# Side-chain changes in a minibinder against an archaeal protein-L-isoaspartate O-methyltransferase

The target was the protein-L-isoaspartate(D-aspartate) O-methyltransferase of a Methanomassiliicoccales archaeon, possibly just one domain of it: MDKPMGKLSFKMMAAMLRLFKRGPFMRQRLEFAGIREGHVVLDFGSGPGYFAALAAEIVGPHGKVYAADIQPLVTYYIERLKENRCLENLEAIVTDCDTSLPDESVDVVLLFDIIHMLEDPYRIISEMRRVLKNDGTLCMDVYHMDEGRAIRIIESVGFSKDGQLENTINFVKNIE

The starting design was an 80-residue minibinder: MRLRLERDGDVRDLTIDGDDDADLDAYEALLREARDSDAERVRVILDVPDDDRRLEPAEDADEGKGVREYTFILRDLDDD

The site lay near the target's N-terminus. A helix presented the hydrophobic side chains Leu8, Met12, Ala15, Met16, Leu19 and Phe20, alongside the positively charged Lys11 and Arg18, and led into a loop carrying Lys21 and Arg22. The binder met this surface with its first helix, its β-strands and its C-terminal tail.

All structures and binding changes here came from a computer model's assessment of predicted interfaces, and none was measured. Each variant was built on the baseline, meaning the best design up to that point, and compared with it.

## Variant 1: Leu24→Phe, Leu46→Met, Asp76→Gly

Binder Leu24, in the first helix, packed against target Lys11 and Met12. Leu46 in the third strand and Asp76 in the tail made no consistent contact.

Predicted affinity was higher, and all three changes entered the baseline. Phe24 kept the same partners, Met46 reached target Met12 and Met16, and Gly76 grazed the target's Lys21, Arg22 and Pro24. The binder shifted, bringing its Ile16 onto target Leu8 and Met12 and its Ile73 onto target Arg22, while a few other contacts lapsed. An aromatic ring and a flexible methionine plausibly covered the hydrophobic helix better, though no single change could be credited.

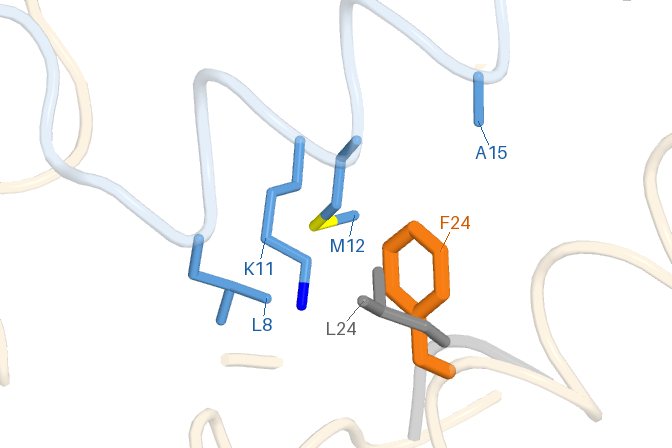
Leu24→Phe near target Leu8, Lys11, Met12 and Ala15, with the old side chain in gray, the new one in orange and target residues in blue. Dashes in these pictures mark polar contacts in a single prediction; a bond that most other predictions lack is treated as absent in the text.

## Variant 2: Arg7→Trp, Ile16→Val, Glu28→Val

Arg7, in the binder's first strand, had no stable partner on the target. Ile16 in the second strand lay against target Leu8 and Met12, and Glu28 in the first helix formed a salt bridge with target Arg18.

This combination was computed to be strongly favorable and became the baseline. The pose moved again. Trp7 stayed clear of the interface, Val16 retained both partners, and Val28 only brushed target Ala15, Arg18 and Leu19. These contacts did not explain so large a gain. Smaller side chains may have let the surfaces settle together better, and the salt bridge was evidently dispensable in this combination.

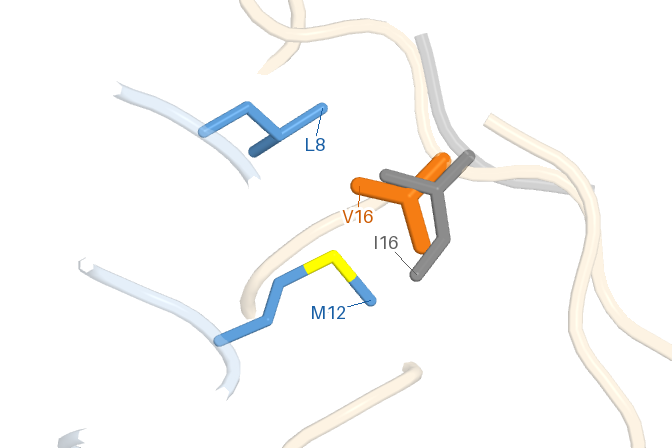
Ile16→Val beside target Leu8 and Met12.

## Variant 3: Arg32→Gln, Asp62→Leu, Leu77→Ala

Binder Arg32, in the first helix, touched target Leu19 and sat near the like charge of target Arg18. Asp62 in the second helix had no lasting contact, while Leu77 in the tail rested on target Phe20 and Arg22.

Predicted affinity came out lower, so the baseline stayed. Gln32 still touched Leu19 and Leu62 found no partner, but Ala77 lost both of leucine's contacts. Binder Arg75 and Asp78 also lost backbone hydrogen bonds to target Arg22 and Lys21, although Asp79 gained a salt bridge with Arg22. A loosened tail probably outweighed any relief of charge repulsion.

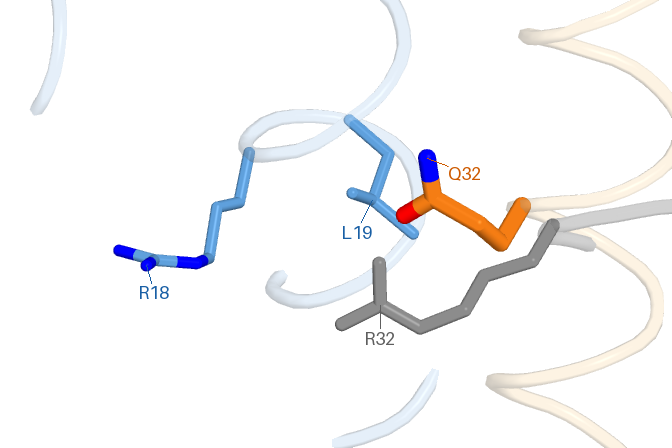
Arg32→Gln with target Arg18 and Leu19.

## Variant 4: Phe24→Val, Leu31→Ile, Leu77→Arg

In the binder's first helix, Phe24 now covered target Leu8, Lys11 and Met12, and Leu31 met target Ala15, Met16, Leu19 and Phe20. Leu77 held the tail against target Phe20 and Arg22.

The changes were computed to be highly unfavorable and were dropped. No reliable pose emerged, so new contacts could not be assigned. Valine and isoleucine are β-branched and suit helices less well than the residues they replaced, and Arg77 would have brought a positive charge toward target Arg22. Any of these could have contributed.

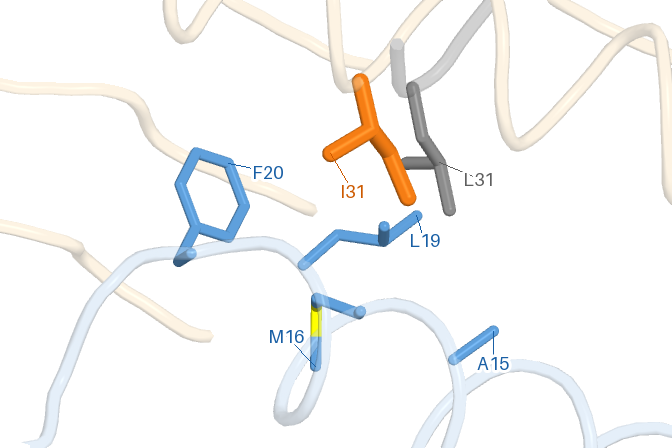
Leu31→Ile with target Ala15, Met16, Leu19 and Phe20.

## Variant 5: Leu30→Glu, Arg68→Leu, Ile73→Asp

Leu30, in the binder's first helix, did not regularly touch the target. In the fourth strand, Arg68 contacted target Met5 and Ile73 contacted target Arg22.

Predicted affinity was essentially unchanged, and the baseline was kept. Neither Glu30 nor Leu68 engaged the target, while Asp73 stayed against Arg22 and added a salt bridge. That bridge may have offset the lost Met5 contact, or both may have mattered little, since exposed charges already interact well with water.

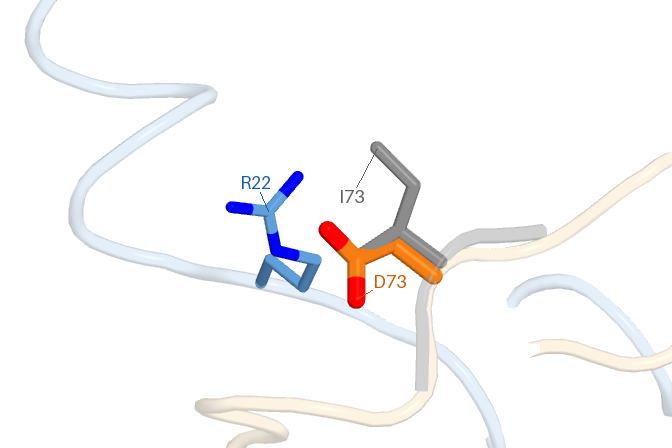
Ile73→Asp next to target Arg22.

## Variant 6: Leu3→Asn, Asp17→Asn, Phe24→Asp

Binder Leu3, in the first strand, packed against target Met12, and the loop residue Asp17 just reached target Leu8. Phe24 spanned target Leu8, Lys11 and Met12.

Predicted affinity was much lower, with no dependable placement of the binder, and the variant was set aside. Two hydrophobic neighbors of target Met12 had become polar. Burying an amide or carboxylate there would likely be costly, even with target Lys11 nearby as a possible charge partner.

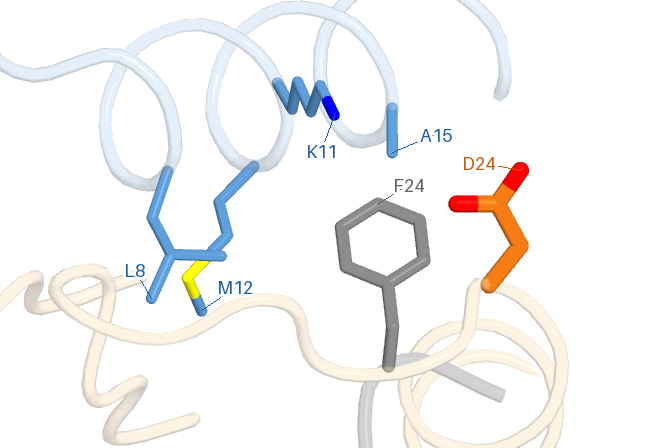
Phe24→Asp with target Leu8, Lys11, Met12 and Ala15, the variant laid onto the baseline's pose.

## Variant 7: Leu31→Phe, Arg32→Ala, Glu69→Phe

Binder Leu31 sat among target Ala15, Met16, Leu19 and Phe20, with Arg32 beside target Leu19 and Arg18. Glu69, in the fourth strand, skimmed target His144.

The set was computed to be very unfavorable and was not adopted. The model could not place this binder with confidence. A rigid ring may have been too bulky for the enclosed space at position 31, but the other two changes could have shared the cost.

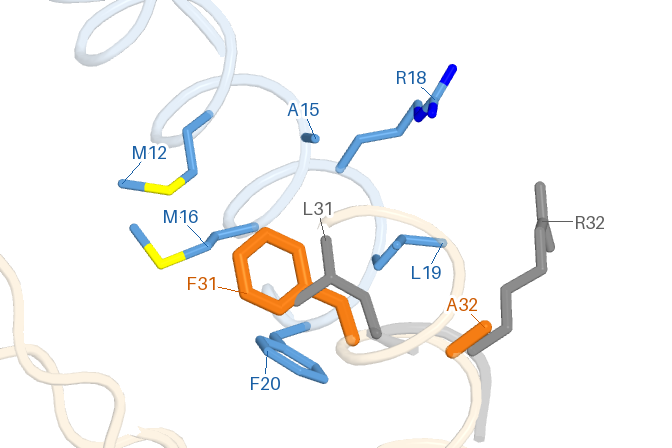
Leu31→Phe and Arg32→Ala with target Met12, Ala15, Met16, Arg18, Leu19 and Phe20.

## Variant 8: Met1→Tyr, Arg68→Gln, Asp78→Gln

Met1, opening the binder's first strand, touched target Leu8, Ser9 and Met12, and Arg68 touched target Met5. In the tail, Asp78 lay against target Lys21 and Arg22, pairing backbone to backbone with Lys21 and hydrogen-bonding to the backbone of target Gly23.

Predicted affinity was lower, leaving the baseline in place. In a shifted pose, Tyr1 kept methionine's partners and added hydrogen bonds to Ser9. Gln68 lost Met5. Gln78 still bonded to Lys21 but gave up the Arg22 contact and the Gly23 hydrogen bond. Since variant 5 had tolerated losing Met5, the tail change was a plausible cause, although Tyr1 may also have disturbed the fit.

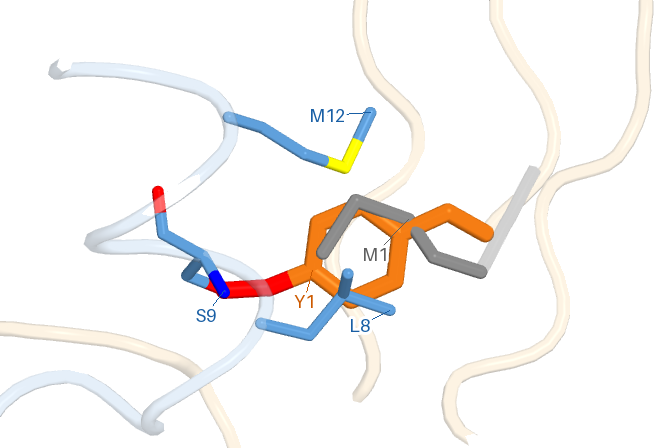
Met1→Tyr beside target Leu8, Ser9 and Met12.

## Variant 9: Phe24→Ile, Tyr27→Phe, Asp78→Ser

Binder Phe24 contacted target Leu8, Lys11 and Met12. One turn along the helix, Tyr27 packed on Met12 and hydrogen-bonded to its backbone. Asp78 engaged the target from Lys21 to Gly23.

These changes were computed to be unfavorable and were discarded. The binder moved, and Ile24 reached only Leu8. Phe27 touched target Met12 and Met16 but lacked the hydroxyl for the hydrogen bond, while Ser78 held only Lys21. Binder Val16 also slipped off Met12. The cost may have been spread across all three positions.

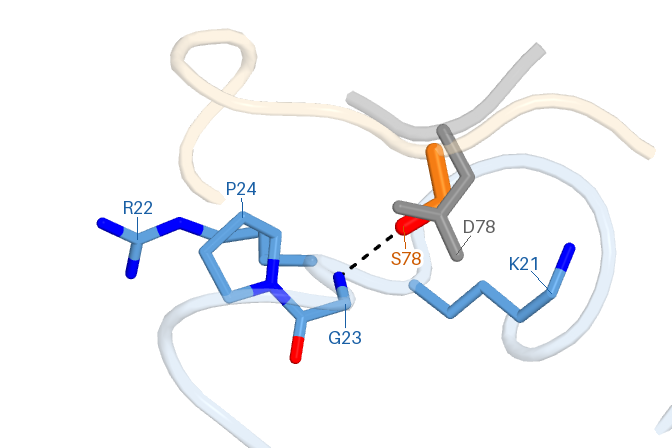
Asp78→Ser with target Lys21, Arg22, Gly23 and Pro24.

## Variant 10: Ile73→Gln, Leu74→Trp, Asp78→Glu

Binder Ile73 leaned on target Arg22, and Leu74, at the start of the tail, on target Phe20. Asp78 made its hydrogen bonds to target Lys21 and Gly23.

Predicted affinity was far lower, and none of the changes was retained. In the altered pose Gln73 lost contact and Trp74 spanned Phe20 and Arg22. Glu78 formed a salt bridge with Arg22 and touched target Pro24, but both of aspartate's hydrogen bonds disappeared. Binder Leu77 moved from Phe20 to target Phe25, and Arg75 lost its bond to Arg22. The larger side chains seemed to have pushed the tail out of register.

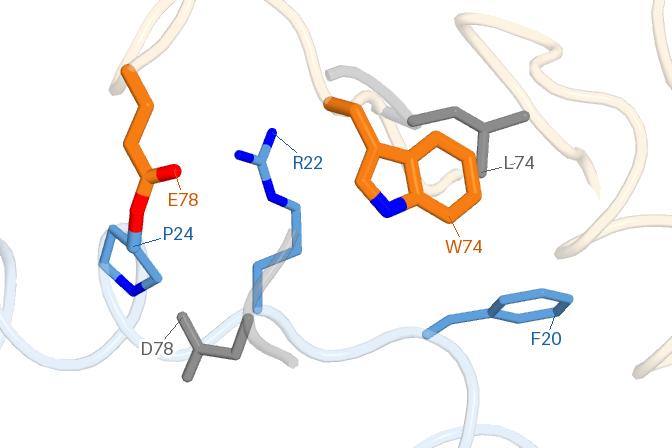
Asp78→Glu and Leu74→Trp with target Phe20, Arg22 and Pro24, the old binder laid onto the new pose.

## Variant 11: Tyr27→Leu, Tyr70→Phe, Leu77→Ala

Binder Tyr27 packed against and hydrogen-bonded to target Met12. Tyr70, in the fourth strand, lay on target Met13 and Met16, and Leu77 on target Phe20 and Arg22.

The result was computed to be strongly unfavorable, so the baseline stood. The binding pose was uncertain. Leu27 offered neither ring nor hydroxyl and Ala77 had little reach, so the binder may have lost its hold in two places at once. The effect of Phe70 could not be separated.

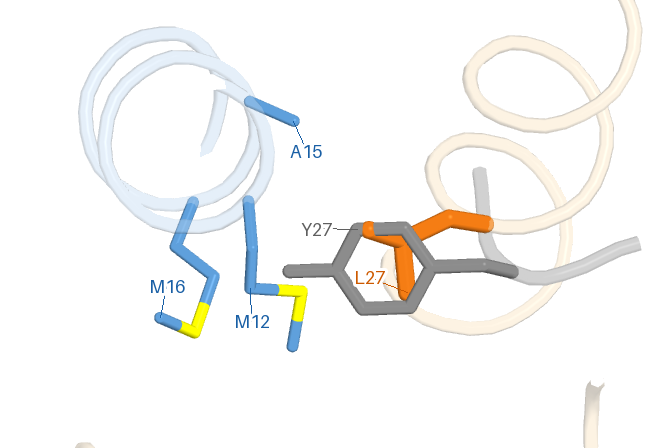
Tyr27→Leu near target Met12, Ala15 and Met16.

## Variant 12: Arg35→Tyr, Glu69→Arg, Asp78→Glu

Arg35, in the binder's first helix, hydrogen-bonded to the backbone of target Leu19 and packed against target Phe20. Glu69 was at the fringe of target His144, and Asp78 bound target Lys21 through Gly23.

A large drop in predicted affinity ruled this variant out. Tyr35 touched Leu19 and Phe20 without the hydrogen bond, and neither Arg69 nor Glu78 kept a steady contact. The pose shifted, adding some packing on target Met16 and Met5 but taking binder Leu31 off Leu19 and Phe20. Glutamate at 78 had now twice failed to reproduce aspartate's bonds, suggesting that length mattered as well as charge.

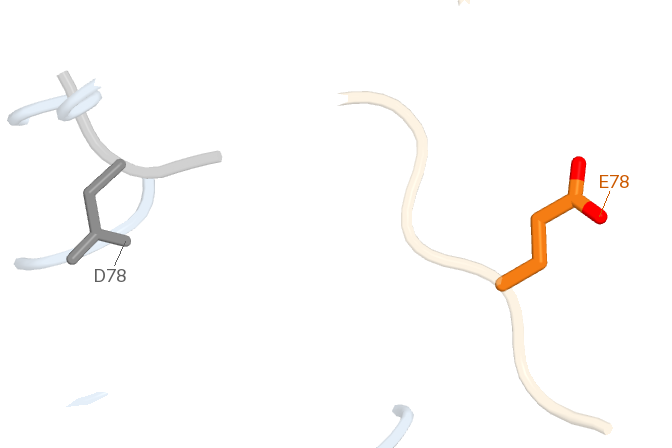
Asp78→Glu with the old binder laid onto the new pose and no target residue close enough to draw.

## Variant 13: Leu31→Trp, Arg35→Lys, Leu77→Arg

Binder Leu31, Arg35 and Leu77 all touched target Phe20. Leu31 also met target Ala15, Met16 and Leu19, Arg35 bonded to the Leu19 backbone, and Leu77 reached target Arg22.

Predicted affinity was again much lower, and the changes were rejected. With no trustworthy pose, the reasons remained conjecture. Tryptophan may have overcrowded position 31, lysine lacked arginine's flat hydrogen-bonding group, and Arg77 replaced a hydrophobic contact with a charge near the target's basic loop.

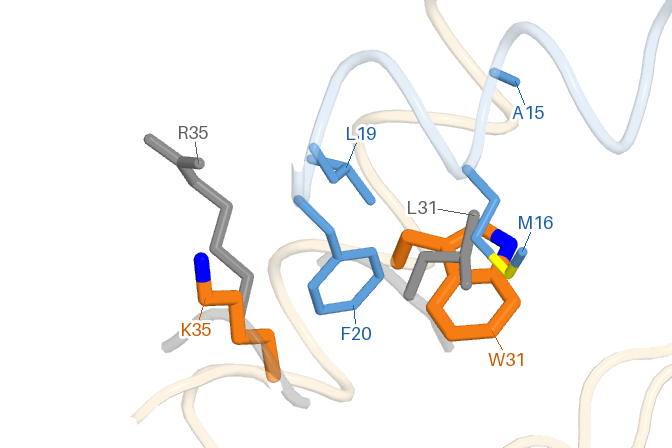
Leu31→Trp and Arg35→Lys with target Ala15, Met16, Leu19 and Phe20.

## Variant 14: Tyr27→Phe, Arg32→Glu, Leu77→Ala

Binder Tyr27 gripped target Met12 through packing and a hydrogen bond. Arg32 touched target Leu19 near Arg18, and Leu77 contacted target Phe20 and Arg22.

The combination was computed to be unfavorable and was not carried forward. Phe27 packed on target Met12 and Met16 without the hydrogen bond. Glu32 kept Leu19 but formed no salt bridge with Arg18, and binder Arg35 lost its bond to Leu19. As in variant 3, Ala77 lost contact and the backbone bonds of binder Arg75 and Asp78 went too. That repetition suggested Leu77 anchored the tail, although both variants also replaced Arg32.

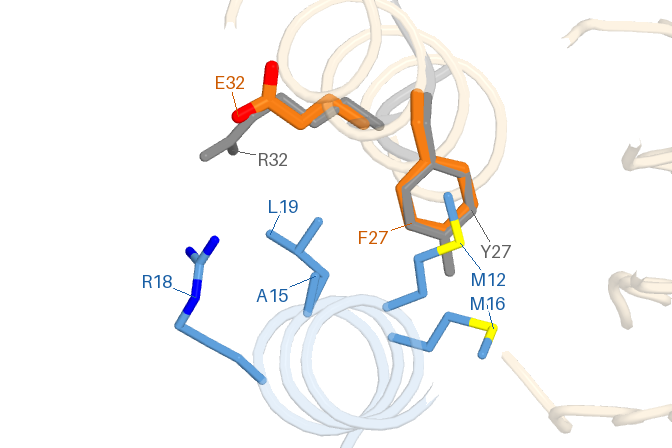
Tyr27→Phe and Arg32→Glu with target Met12, Ala15, Met16, Arg18 and Leu19.

## Variant 15: Asp17→Trp, Val28→Leu, Val42→Gln

Binder Asp17 lightly touched target Leu8, and Val28 grazed target Ala15, Arg18 and Leu19. Val42, in the third strand, packed against target Phe20.

Predicted affinity was far lower and no convincing pose was found, so the baseline held. Gln42 would have put a polar group into the hydrophobic cluster around Phe20, while the larger Trp17 and Leu28 may have crowded the edges of the site.

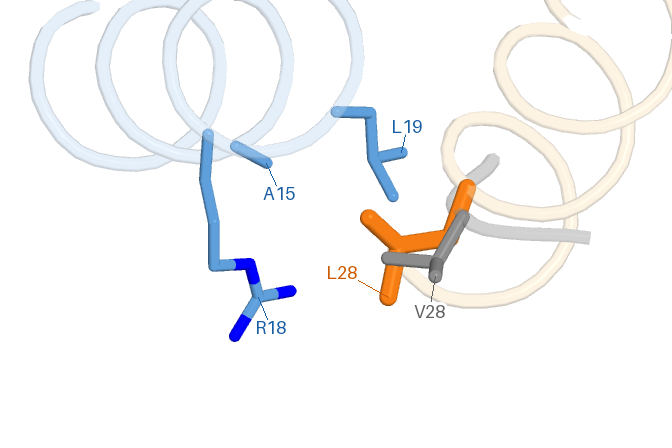
Val28→Leu near target Ala15, Arg18 and Leu19.

## The final design

The best design overall was variant 2, carrying Arg7→Trp, Ile16→Val, Leu24→Phe, Glu28→Val, Leu46→Met and Asp76→Gly. Its predicted affinity was far higher than the starting design's, and its interface was modelled with confidence.

Its sequence was: MRLRLEWDGDVRDLTVDGDDDADFDAYVALLREARDSDAERVRVIMDVPDDDRRLEPAEDADEGKGVREYTFILRGLDDD

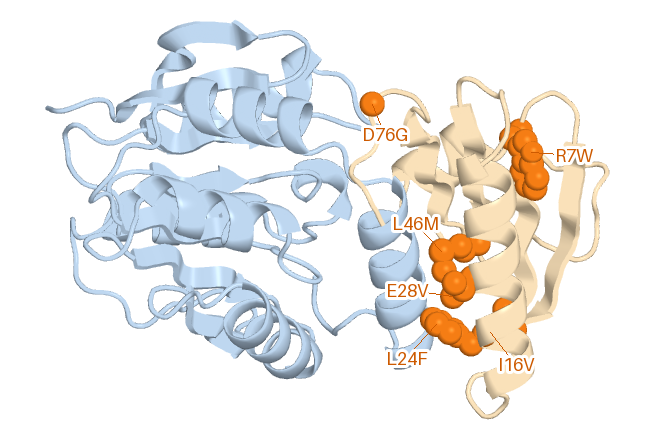
The whole final complex, with the target in pale blue, the binder in pale orange and side chains that differ from the start as orange spheres.

## What this target wants from a binder

Every variant combined several changes, so these preferences are inferences. Above all, the predictions favored close hydrophobic coverage of the target helix. Binder Met1, Leu3, Val16, Phe24 and Met46 surrounded target Met12. Val44, Tyr70 and Phe72 covered target Met16, while Val42, Leu74 and Leu77 met target Phe20. Leu31 bridged Met16 and Phe20, and variants with isoleucine, phenylalanine or tryptophan there all lost a reliable pose. Position 24 fared best with an aromatic ring, and position 28 did well with a small valine.

The favored polar contacts were mostly hydrogen bonds to the target's backbone: binder Tyr27 to Met12, Arg35 to Leu19, and the short, acidic Asp78 to Lys21 and Gly23. Positions 30, 68 and 73 appeared more tolerant.

The predictions argued against polar residues in the hydrophobic patch, extra bulk at 31, alanine or arginine at 77, and giving up backbone hydrogen bonds for salt bridges. Removing the like charge at binder Arg32 brought no predicted gain in any combination tried.